# Substitutions in a nanobody designed against ribosomal protein uS9

The target is uS9, a protein of the small ribosomal subunit, from the Parcubacteria group. The site spans its charged N-terminal segment, an exposed sheet face and a neighbouring acidic loop. All structures and binding outcomes here are computed, and none has been tested experimentally.

Target: MQQKSKEETYYKGLGRRKEATARVRLFEDDGSSHTFIINDEHTLEEYFPTEFFQTVAREALELEDLPLETNFTVSVHLSGSGFAGQAEAMRLGIARALVEFDKEYRKPLKQVGYLRRDPRAKERKKPGKKKARKSSQWSKR

Starting nanobody (VHH): EVQLVESGGGLVQAGESLRLSCAASGSITVIKPAGWYRQPPGKQREGVAAIIGSGATKYAESVKGRFAISKANAKNTVYLQMNSLRPEDTAVYYCKVFHDLHAYWGQGTQVTVSS

Modelled complex:
């Protein structure tokens, strides 16, 4: 029996950093961790060449002071040049989408600087901090 | 308009296999990100398996090693091969496809596994 397909609700955020743009959509997901789909083609680890950029890209979802009670499928369409700019644009886009999901996230995200547009926000926070929960469950084959 | 047609469900005994199909049509001409979800009786819908354009796959812990997701681009169809079925796999199974930054759900197909 066929009928029209239903469109899933999502929360969106746009992040820009210099020439890079990240169009983020968060779809609530009952999985054991967040899932990342980059440009429909790649996992987070396939797309970004270093763990540093991967960490920057997902930082907004990993606030220790305000843990999320749900996981998301995070669809991101990245454009523009530079992995560093793309990772920061993605972080901003995710942060904005989280505020759309629940306004209570605005203050913690602002306090750590994830809602700030750069021209001066070079973040330094932490490539060497402890790892977040597993960031990906993708297998290569 | 997007149309997704699931098929392949049914009643089987524990230990048997089923293969679900989800054929996309309408404005979807290429399936890239897609997945399967299920809703057991009286429970919330949960993710089962996902596949993206690179071919990378993801599975729920409860189905790893037993289920395999795949797609056939020439047929615009996503599959879920379900082996070693258990009674707890009983659910309505839905495919989900991402297209143009939107996600679309199929209507669901029933899978019932008797012990």
């Amino acid at each position: 029996m066929q009928q029209k397909s239903k469109e899933e609700t999502y929360y969106k955020g746009l992040g820009r950093r210099k020439e890079a743009t990240a169009r983020v959509r968060l779809f609530e997901d009952d999985g054991s961790s967040h899932t990342f789909i980059i440009n429909d083609e790649h996992t987070l680890e396939e797309y970004f060449p270093t763990e540093f950029f991967q960490t920057v890209a997902r930082e907004a979802l990993e606030l220790e002071d305000l843990p999320l009670e749900t996981n998301f499928t995070v669809s991101v369409h990245l454009s523009g040049s530079g992995f560093a700019g793309q990772a920061e644009a993605m972080r901003l886009g995710i942060a904005r989408a989280l505020v759309e999901f629940d306004k209570e996230y605005r203050k913690p995200l602002k306090q750590v600087g994830y809602l700030r547009r750069d021209p001066r926000a070079k973040e330094r926070k932490k490539p060497g901090k402890k790892k977040a929960r597993k960031s990906s469950q993708w297998s290569k084959r | 308009e997007v149309q997704l047609v699931e098929s392949g469900g049914g009643l089987v005994q524990a230990g048997e296999s089923l293969r679900l199909s989800c054929a996309a049509s309408g404005s979807i001409t290429v399936i890239k990100p897609a997945g399967w979800y299920r809703q057991p009786p009286g429970k919330q819908r949960e993710g089962v398996a996902a596949i993206i354009g690179s071919g990378a796959t993801k599975y729920a812990e409860s189905v790893k090693g037993r289920f395999a997701i795949s797609k056939a681009n020439a047929k615009n169809t996503v599959y879920l091969q379900m082996n070693s079925l258990r009674p707890e796999d009983t659910a309505v199974y839905y495919c989900k496809v991402f297209h143009d930054l939107h996600a679309y759900w199929g209507q669901g197909t029933q899978v019932t596994v008797s012990s």

Numbering is sequential along each chain, with no antibody scheme applied. Each variant is built on, and compared with, the best design so far, called the current lead.

(1) Once A to K at position 56 is made in CDR2, the predicted interaction with the target is undermined. A56 rests against target W138, whereas the lysine variant has no reliable docked structure. A long, charged side chain may fit poorly there, though this is an inference. A56 stays.

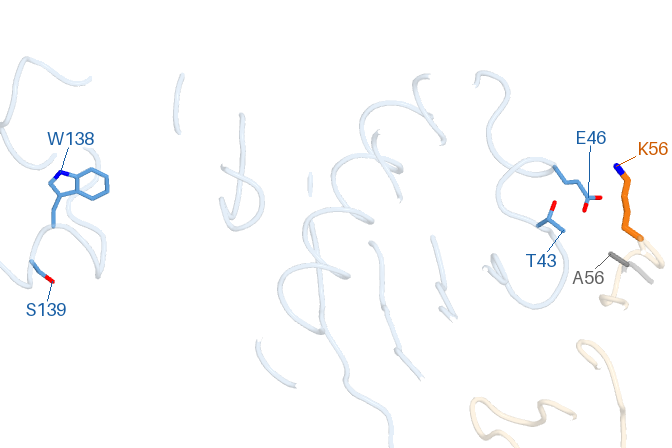
The A to K substitution at position 56 near target T43, E46, W138 and S139, with the old side chain gray, the new one orange and target residues blue. Only one of the repeated predictions is pictured each time, with dashes for its possible hydrogen bonds; a bond that most other predictions lack is treated as absent in the text.

(2) The variant with K to F at position 32, in CDR1, loses predicted strength against the current lead. K32 lies against target D40 and E41 and forms a salt bridge with E41. No dependable pose emerges for the variant, but phenylalanine cannot pair with a carboxylate, which probably explains the decline. Lysine is kept.

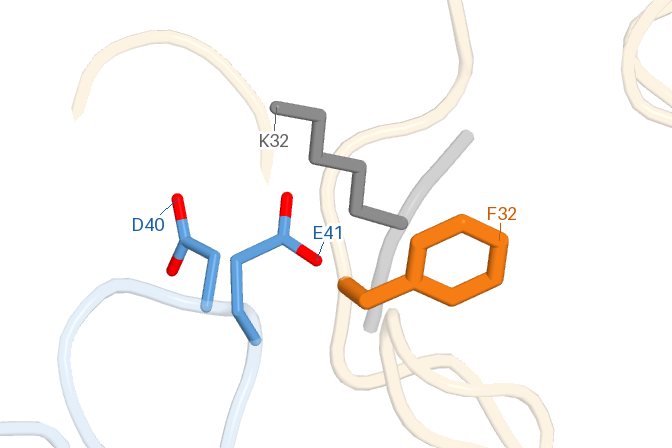
K to F at position 32, laid onto the earlier design's pose, beside target D40 and E41.

(3) Introducing G to Y at position 53, in CDR2, gives a decline in predicted binding. G53 makes a backbone-to-backbone hydrogen bond with target D40, and the variant's placement is uncertain. Such a close approach may leave no room for a ring, or may need a backbone shape that glycine adopts most easily. G53 remains.

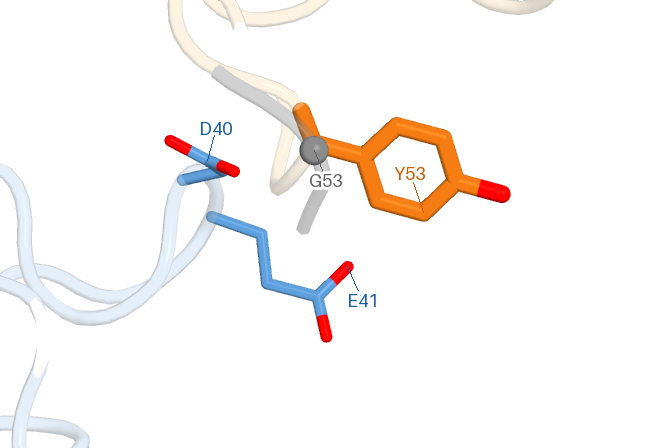
G to Y at position 53, with target D40 and E41.

(4) The variant with I to N at position 52, also in CDR2, is predicted to bind less tightly than the current lead. I52 touches target I37, E41, H42, T43 and W138, while the variant cannot be docked with confidence. Polar asparagine likely offers too little nonpolar surface to cover this patch, and it is dropped.

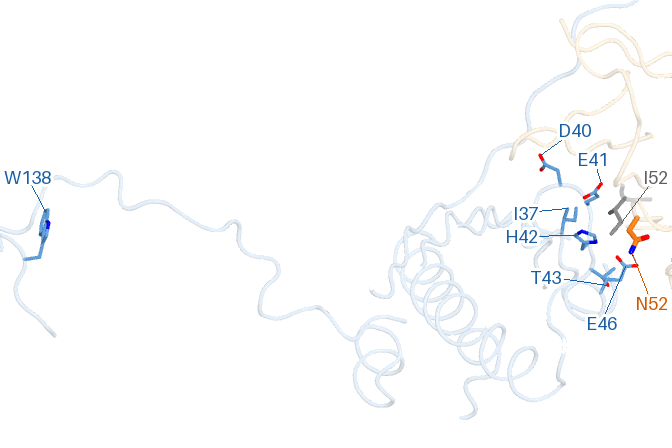
I to N at position 52, among target I37, D40, E41, H42, T43, E46 and W138.

(5) With L to M at position 101, in CDR3, the modelled interaction is strengthened. L101 lies against target R25 and H77, and its backbone hydrogen-bonds to R25. Methionine keeps these contacts and also reaches target R23. Its longer, unbranched chain plausibly settles better along the aliphatic parts of the arginines. This variant becomes the current lead.

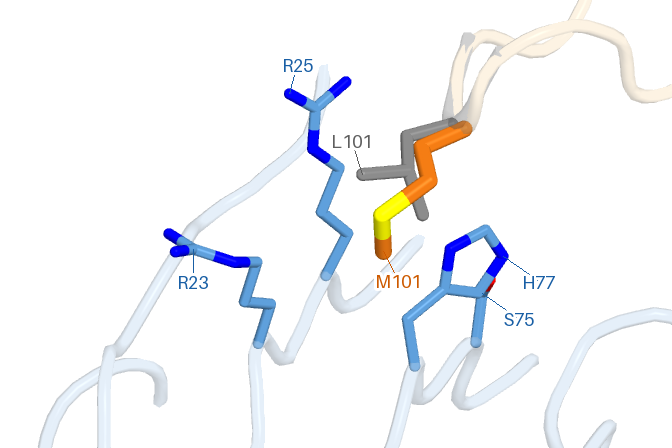
L to M at position 101, with target R23, R25, S75 and H77.

(6) The variant with G to M at position 53 loses a great deal of predicted strength. Glycine's backbone bond to target D40 gives way to a complex with no settled geometry. Methionine is flexible, so the difficulty seems to extend beyond rigid rings. The lead is unchanged.

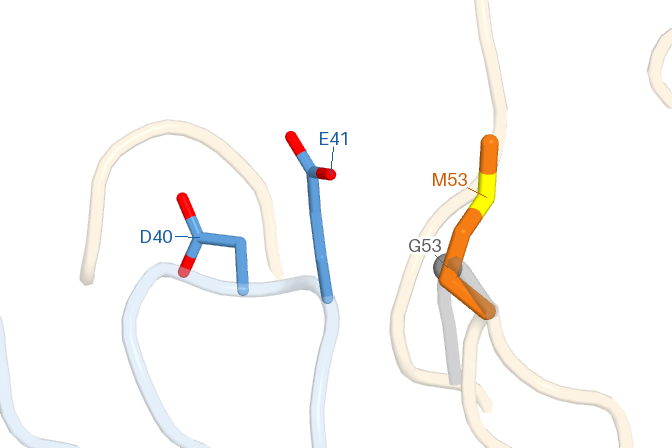
G to M at position 53, next to target D40 and E41.

(7) Introducing G to L at position 53 together with M to L at position 101 brings a steep decline in predicted binding. In the lead, G53 bonds to target D40, and M101 contacts target R23, R25 and H77. Neither leucine can be placed reliably. Position 53 is the stronger suspect, since L101 docks in the starting design, but this pair cannot apportion the loss. Both substitutions are discarded.

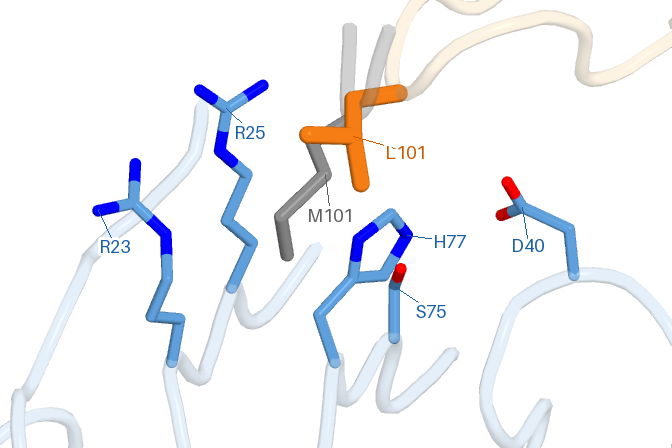
M to L at position 101, with target R23, R25, D40, S75 and H77.

(8) The variant combining G to R at position 53 with Y to V at position 104, in CDR3, is expected to bind far less tightly. G53 normally bonds to target D40 and Y104 lies against target E7, but the variant yields no trustworthy pose. Arginine might suit the acidic loop in charge yet crowd it, and valine offers less surface than tyrosine. Their effects cannot be separated, and neither is retained.

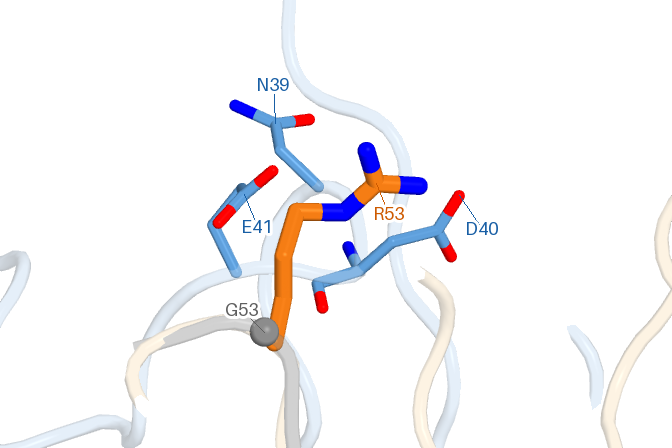
G to R at position 53, laid onto the earlier design's pose, near target N39, D40 and E41.

(9) Once G to L at position 53 is made alone, the predicted interaction is severely undermined. The backbone pairing with target D40 is again replaced by an unresolved pose. Because M101 is intact, this substitution is enough to account for a loss like that of variant 7. Glycine stays.

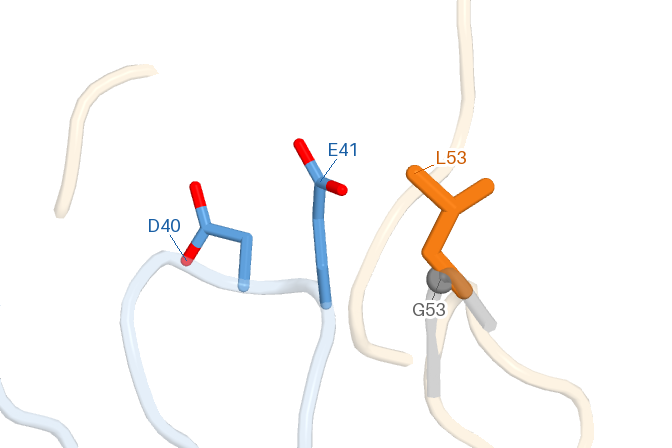
G to L at position 53, with target D40 and E41.

(10) The variant with I to W at position 52 gains greatly in predicted strength. Tryptophan keeps isoleucine's contacts with target I37, E41, H42 and T43, adds T35, and hydrogen-bonds to the backbone of target F36. The indole appears to supply both a broad packing face and a well-placed NH donor.

Elsewhere, binder R45 gains a salt bridge with target D30, and the binder's S54 backbone gains a hydrogen bond to target E41. Binder K58 loses its bond to target T35, and M101 no longer touches target R23. The new lead carries W52 and M101.

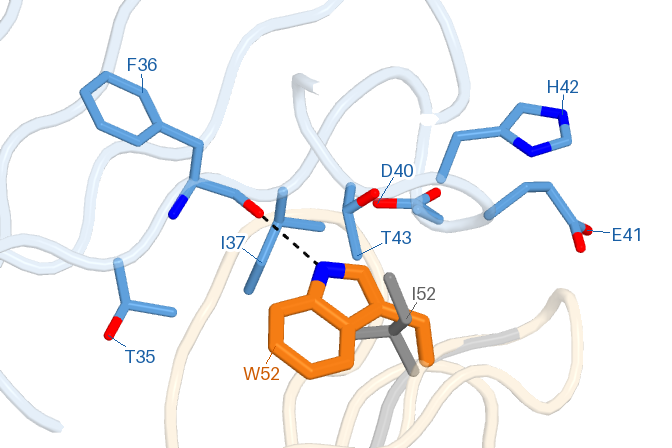
I to W at position 52, against target T35, F36, I37, D40, E41, H42 and T43.

(11) Introducing G to H at position 53 and A to N at position 103, in CDR3, produces a large decline in predicted binding. The lead's G53 pairs with the backbone of target D40, while A103 pairs with that of target E8 and touches target F27. The variant has no credible docked arrangement. Histidine fits the earlier pattern at position 53, so the effect of asparagine remains unknown. Neither is carried forward.

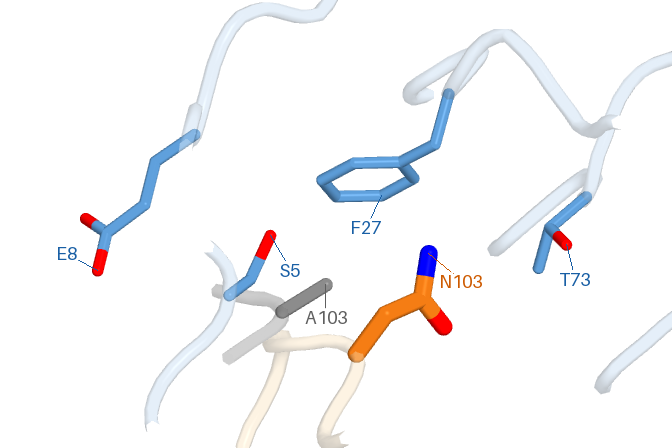
A to N at position 103, near target S5, E8, F27 and T73.

(12) The variant with P to I at position 33, in CDR1, is predicted to bind about as tightly as the current lead. Isoleucine keeps proline's contacts with target I37 and D40 and adds E41. However, binder K32 stops packing against target D40 and E41, and binder D100 comes close to the like-charged target D40. These shifts, along with others, may cancel out. P33 is retained.

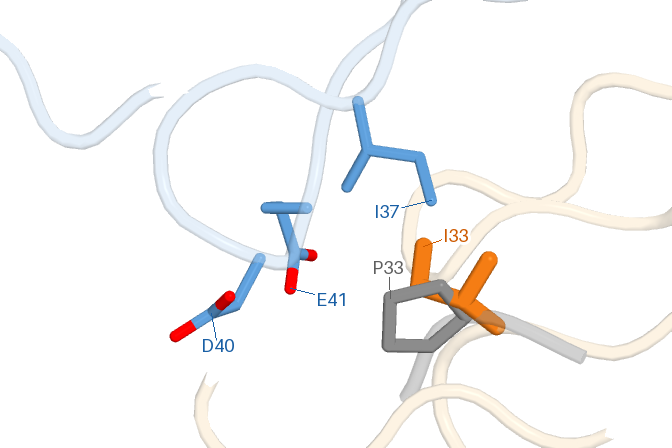
P to I at position 33, with target I37, D40 and E41.

(13) With W to S at position 52, the modelled interaction is sharply undermined. Serine forms a hydrogen bond to target E46 but gives up all of tryptophan's packing and its bond to target F36. The backbone of binder G53 also switches partners from target D40 to E41. As with asparagine, a small polar group seems unable to replace broad surface contact. W52 stays.

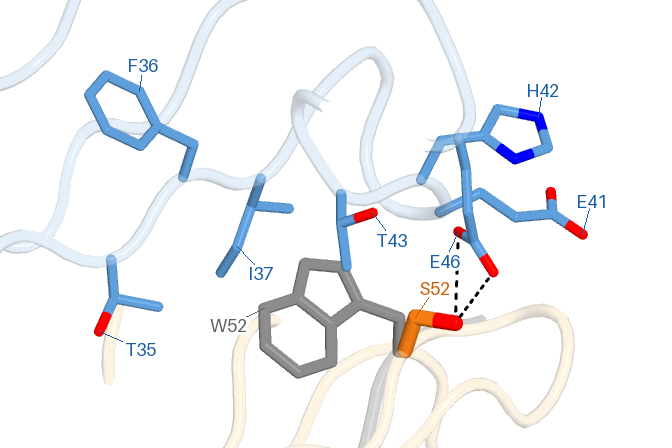
W to S at position 52, with target T35, F36, I37, E41, H42, T43 and E46.

(14) The variant with D to E at position 100 and H to Q at position 102, both in CDR3, gains predicted strength over the current lead. Either acid at position 100 only grazes target R25. H102 packs against target E7 and hydrogen-bonds to it, whereas Q102 packs against target E7 and Y10 and bonds to the backbone of target E8.

Binder M101 regains target R23, and binder A103 and Y104 add packing on target E8 and S5, respectively, while K32 loses its packing on target E41. The contacts suggest that glutamine seats CDR3 more closely, but neither substitution is tested alone. Both join the lead.

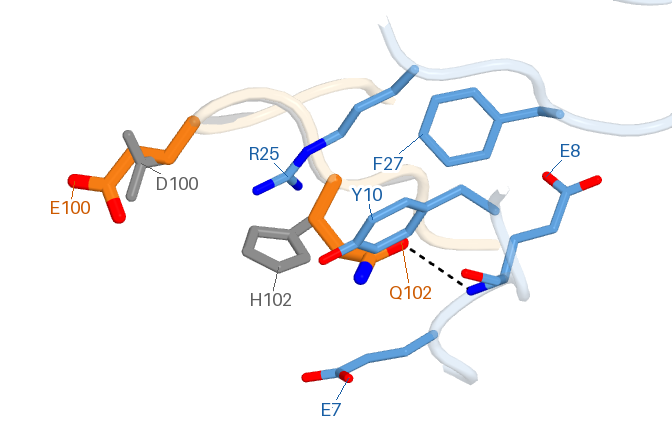
H to Q at position 102 and D to E at position 100, with target E7, E8, Y10, R25 and F27.

(15) Introducing I to S at position 31 and K to F at position 32, both in CDR1, gives a decline in predicted binding. Neither residue at position 31 makes lasting contact with the target. F32 loses the salt bridge to target E41 and only brushes target D40, which also loses its contacts with binder P33 and G53. Together with variant 2, this points to the missing lysine, although serine may contribute. The lead stands.

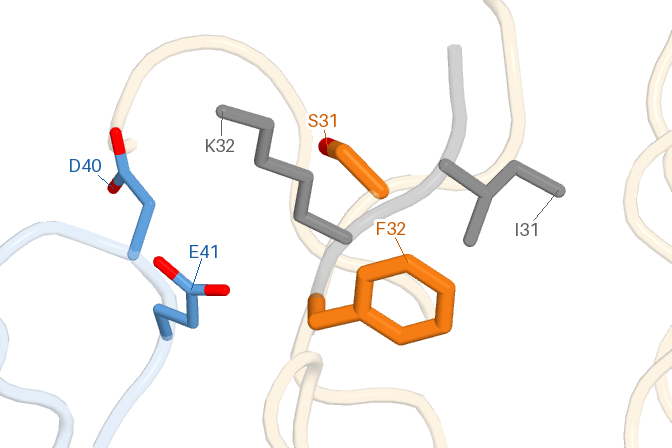
K to F at position 32 and I to S at position 31, near target D40 and E41.

(16) The variant with P to A at position 33 is predicted to bind about as well as the current lead. Alanine still touches target I37 but no longer D40. The bond from binder G53 to target D40 and the contact of binder M101 with target R23 also disappear, and the contacts do not explain why these losses cost so little. That bond alone is therefore unlikely to explain the preference for G53. Proline is kept.

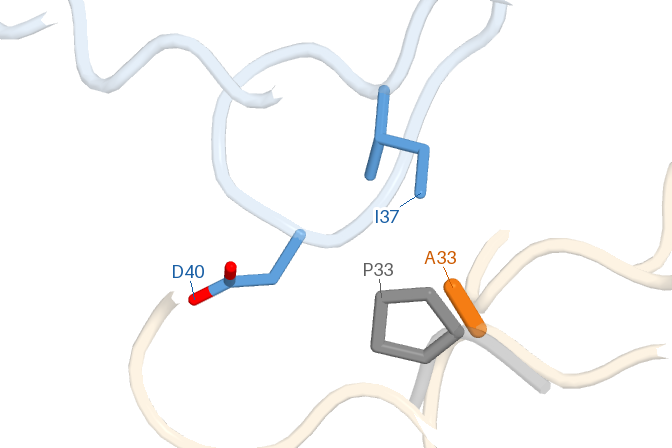
P to A at position 33, with target I37 and D40.

The best design overall is variant 14, which carries W52, E100, M101 and Q102. Its interface is modelled with confidence, and it is predicted to bind far better than the starting nanobody.

Final design: EVQLVESGGGLVQAGESLRLSCAASGSITVIKPAGWYRQPPGKQREGVAAIWGSGATKYAESVKGRFAISKANAKNTVYLQMNSLRPEDTAVYYCKVFHEMQAYWGQGTQVTVSS

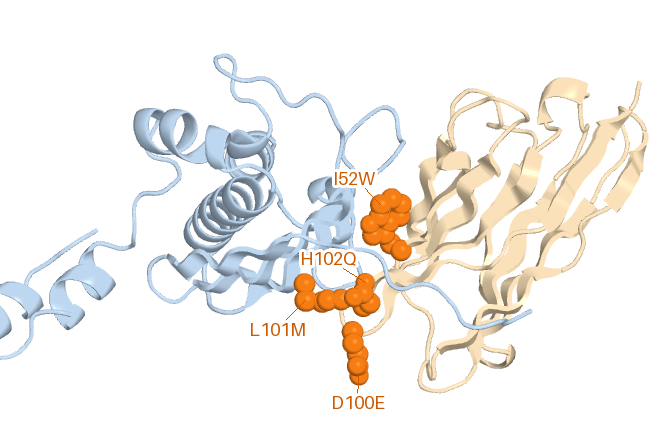
The whole final complex, with the target pale blue, the binder pale orange and the side chains that differ from the start as orange spheres.

At the target's acidic loop and adjoining strand, the predictions favor a large aromatic residue at binder position 52, with tryptophan covering target T35, I37 and E41 to T43 and bonding to the F36 backbone. They also favor glycine at 53 and a positive side chain at 32 to pair with target E41. Position 33 accepts proline, isoleucine or alanine about equally.

On the sheet face, they favor a long, flexible, nonpolar residue at binder position 101, against target R23, R25 and H77. E100 and Q102 are favored as a pair. Other contacts persist from the start without being tested individually: binder F98 on target F27, I37 and T73, binder S54 with target E41 and E46, binder K96 with target E8, and the backbone bonds of binder V2, L4, A103 and W105 to the target's N-terminal segment.

The predictions argue against small polar residues at binder position 52, bulky side chains at 53 and phenylalanine in place of K32. Lysine at 56 is also disfavored in the starting design.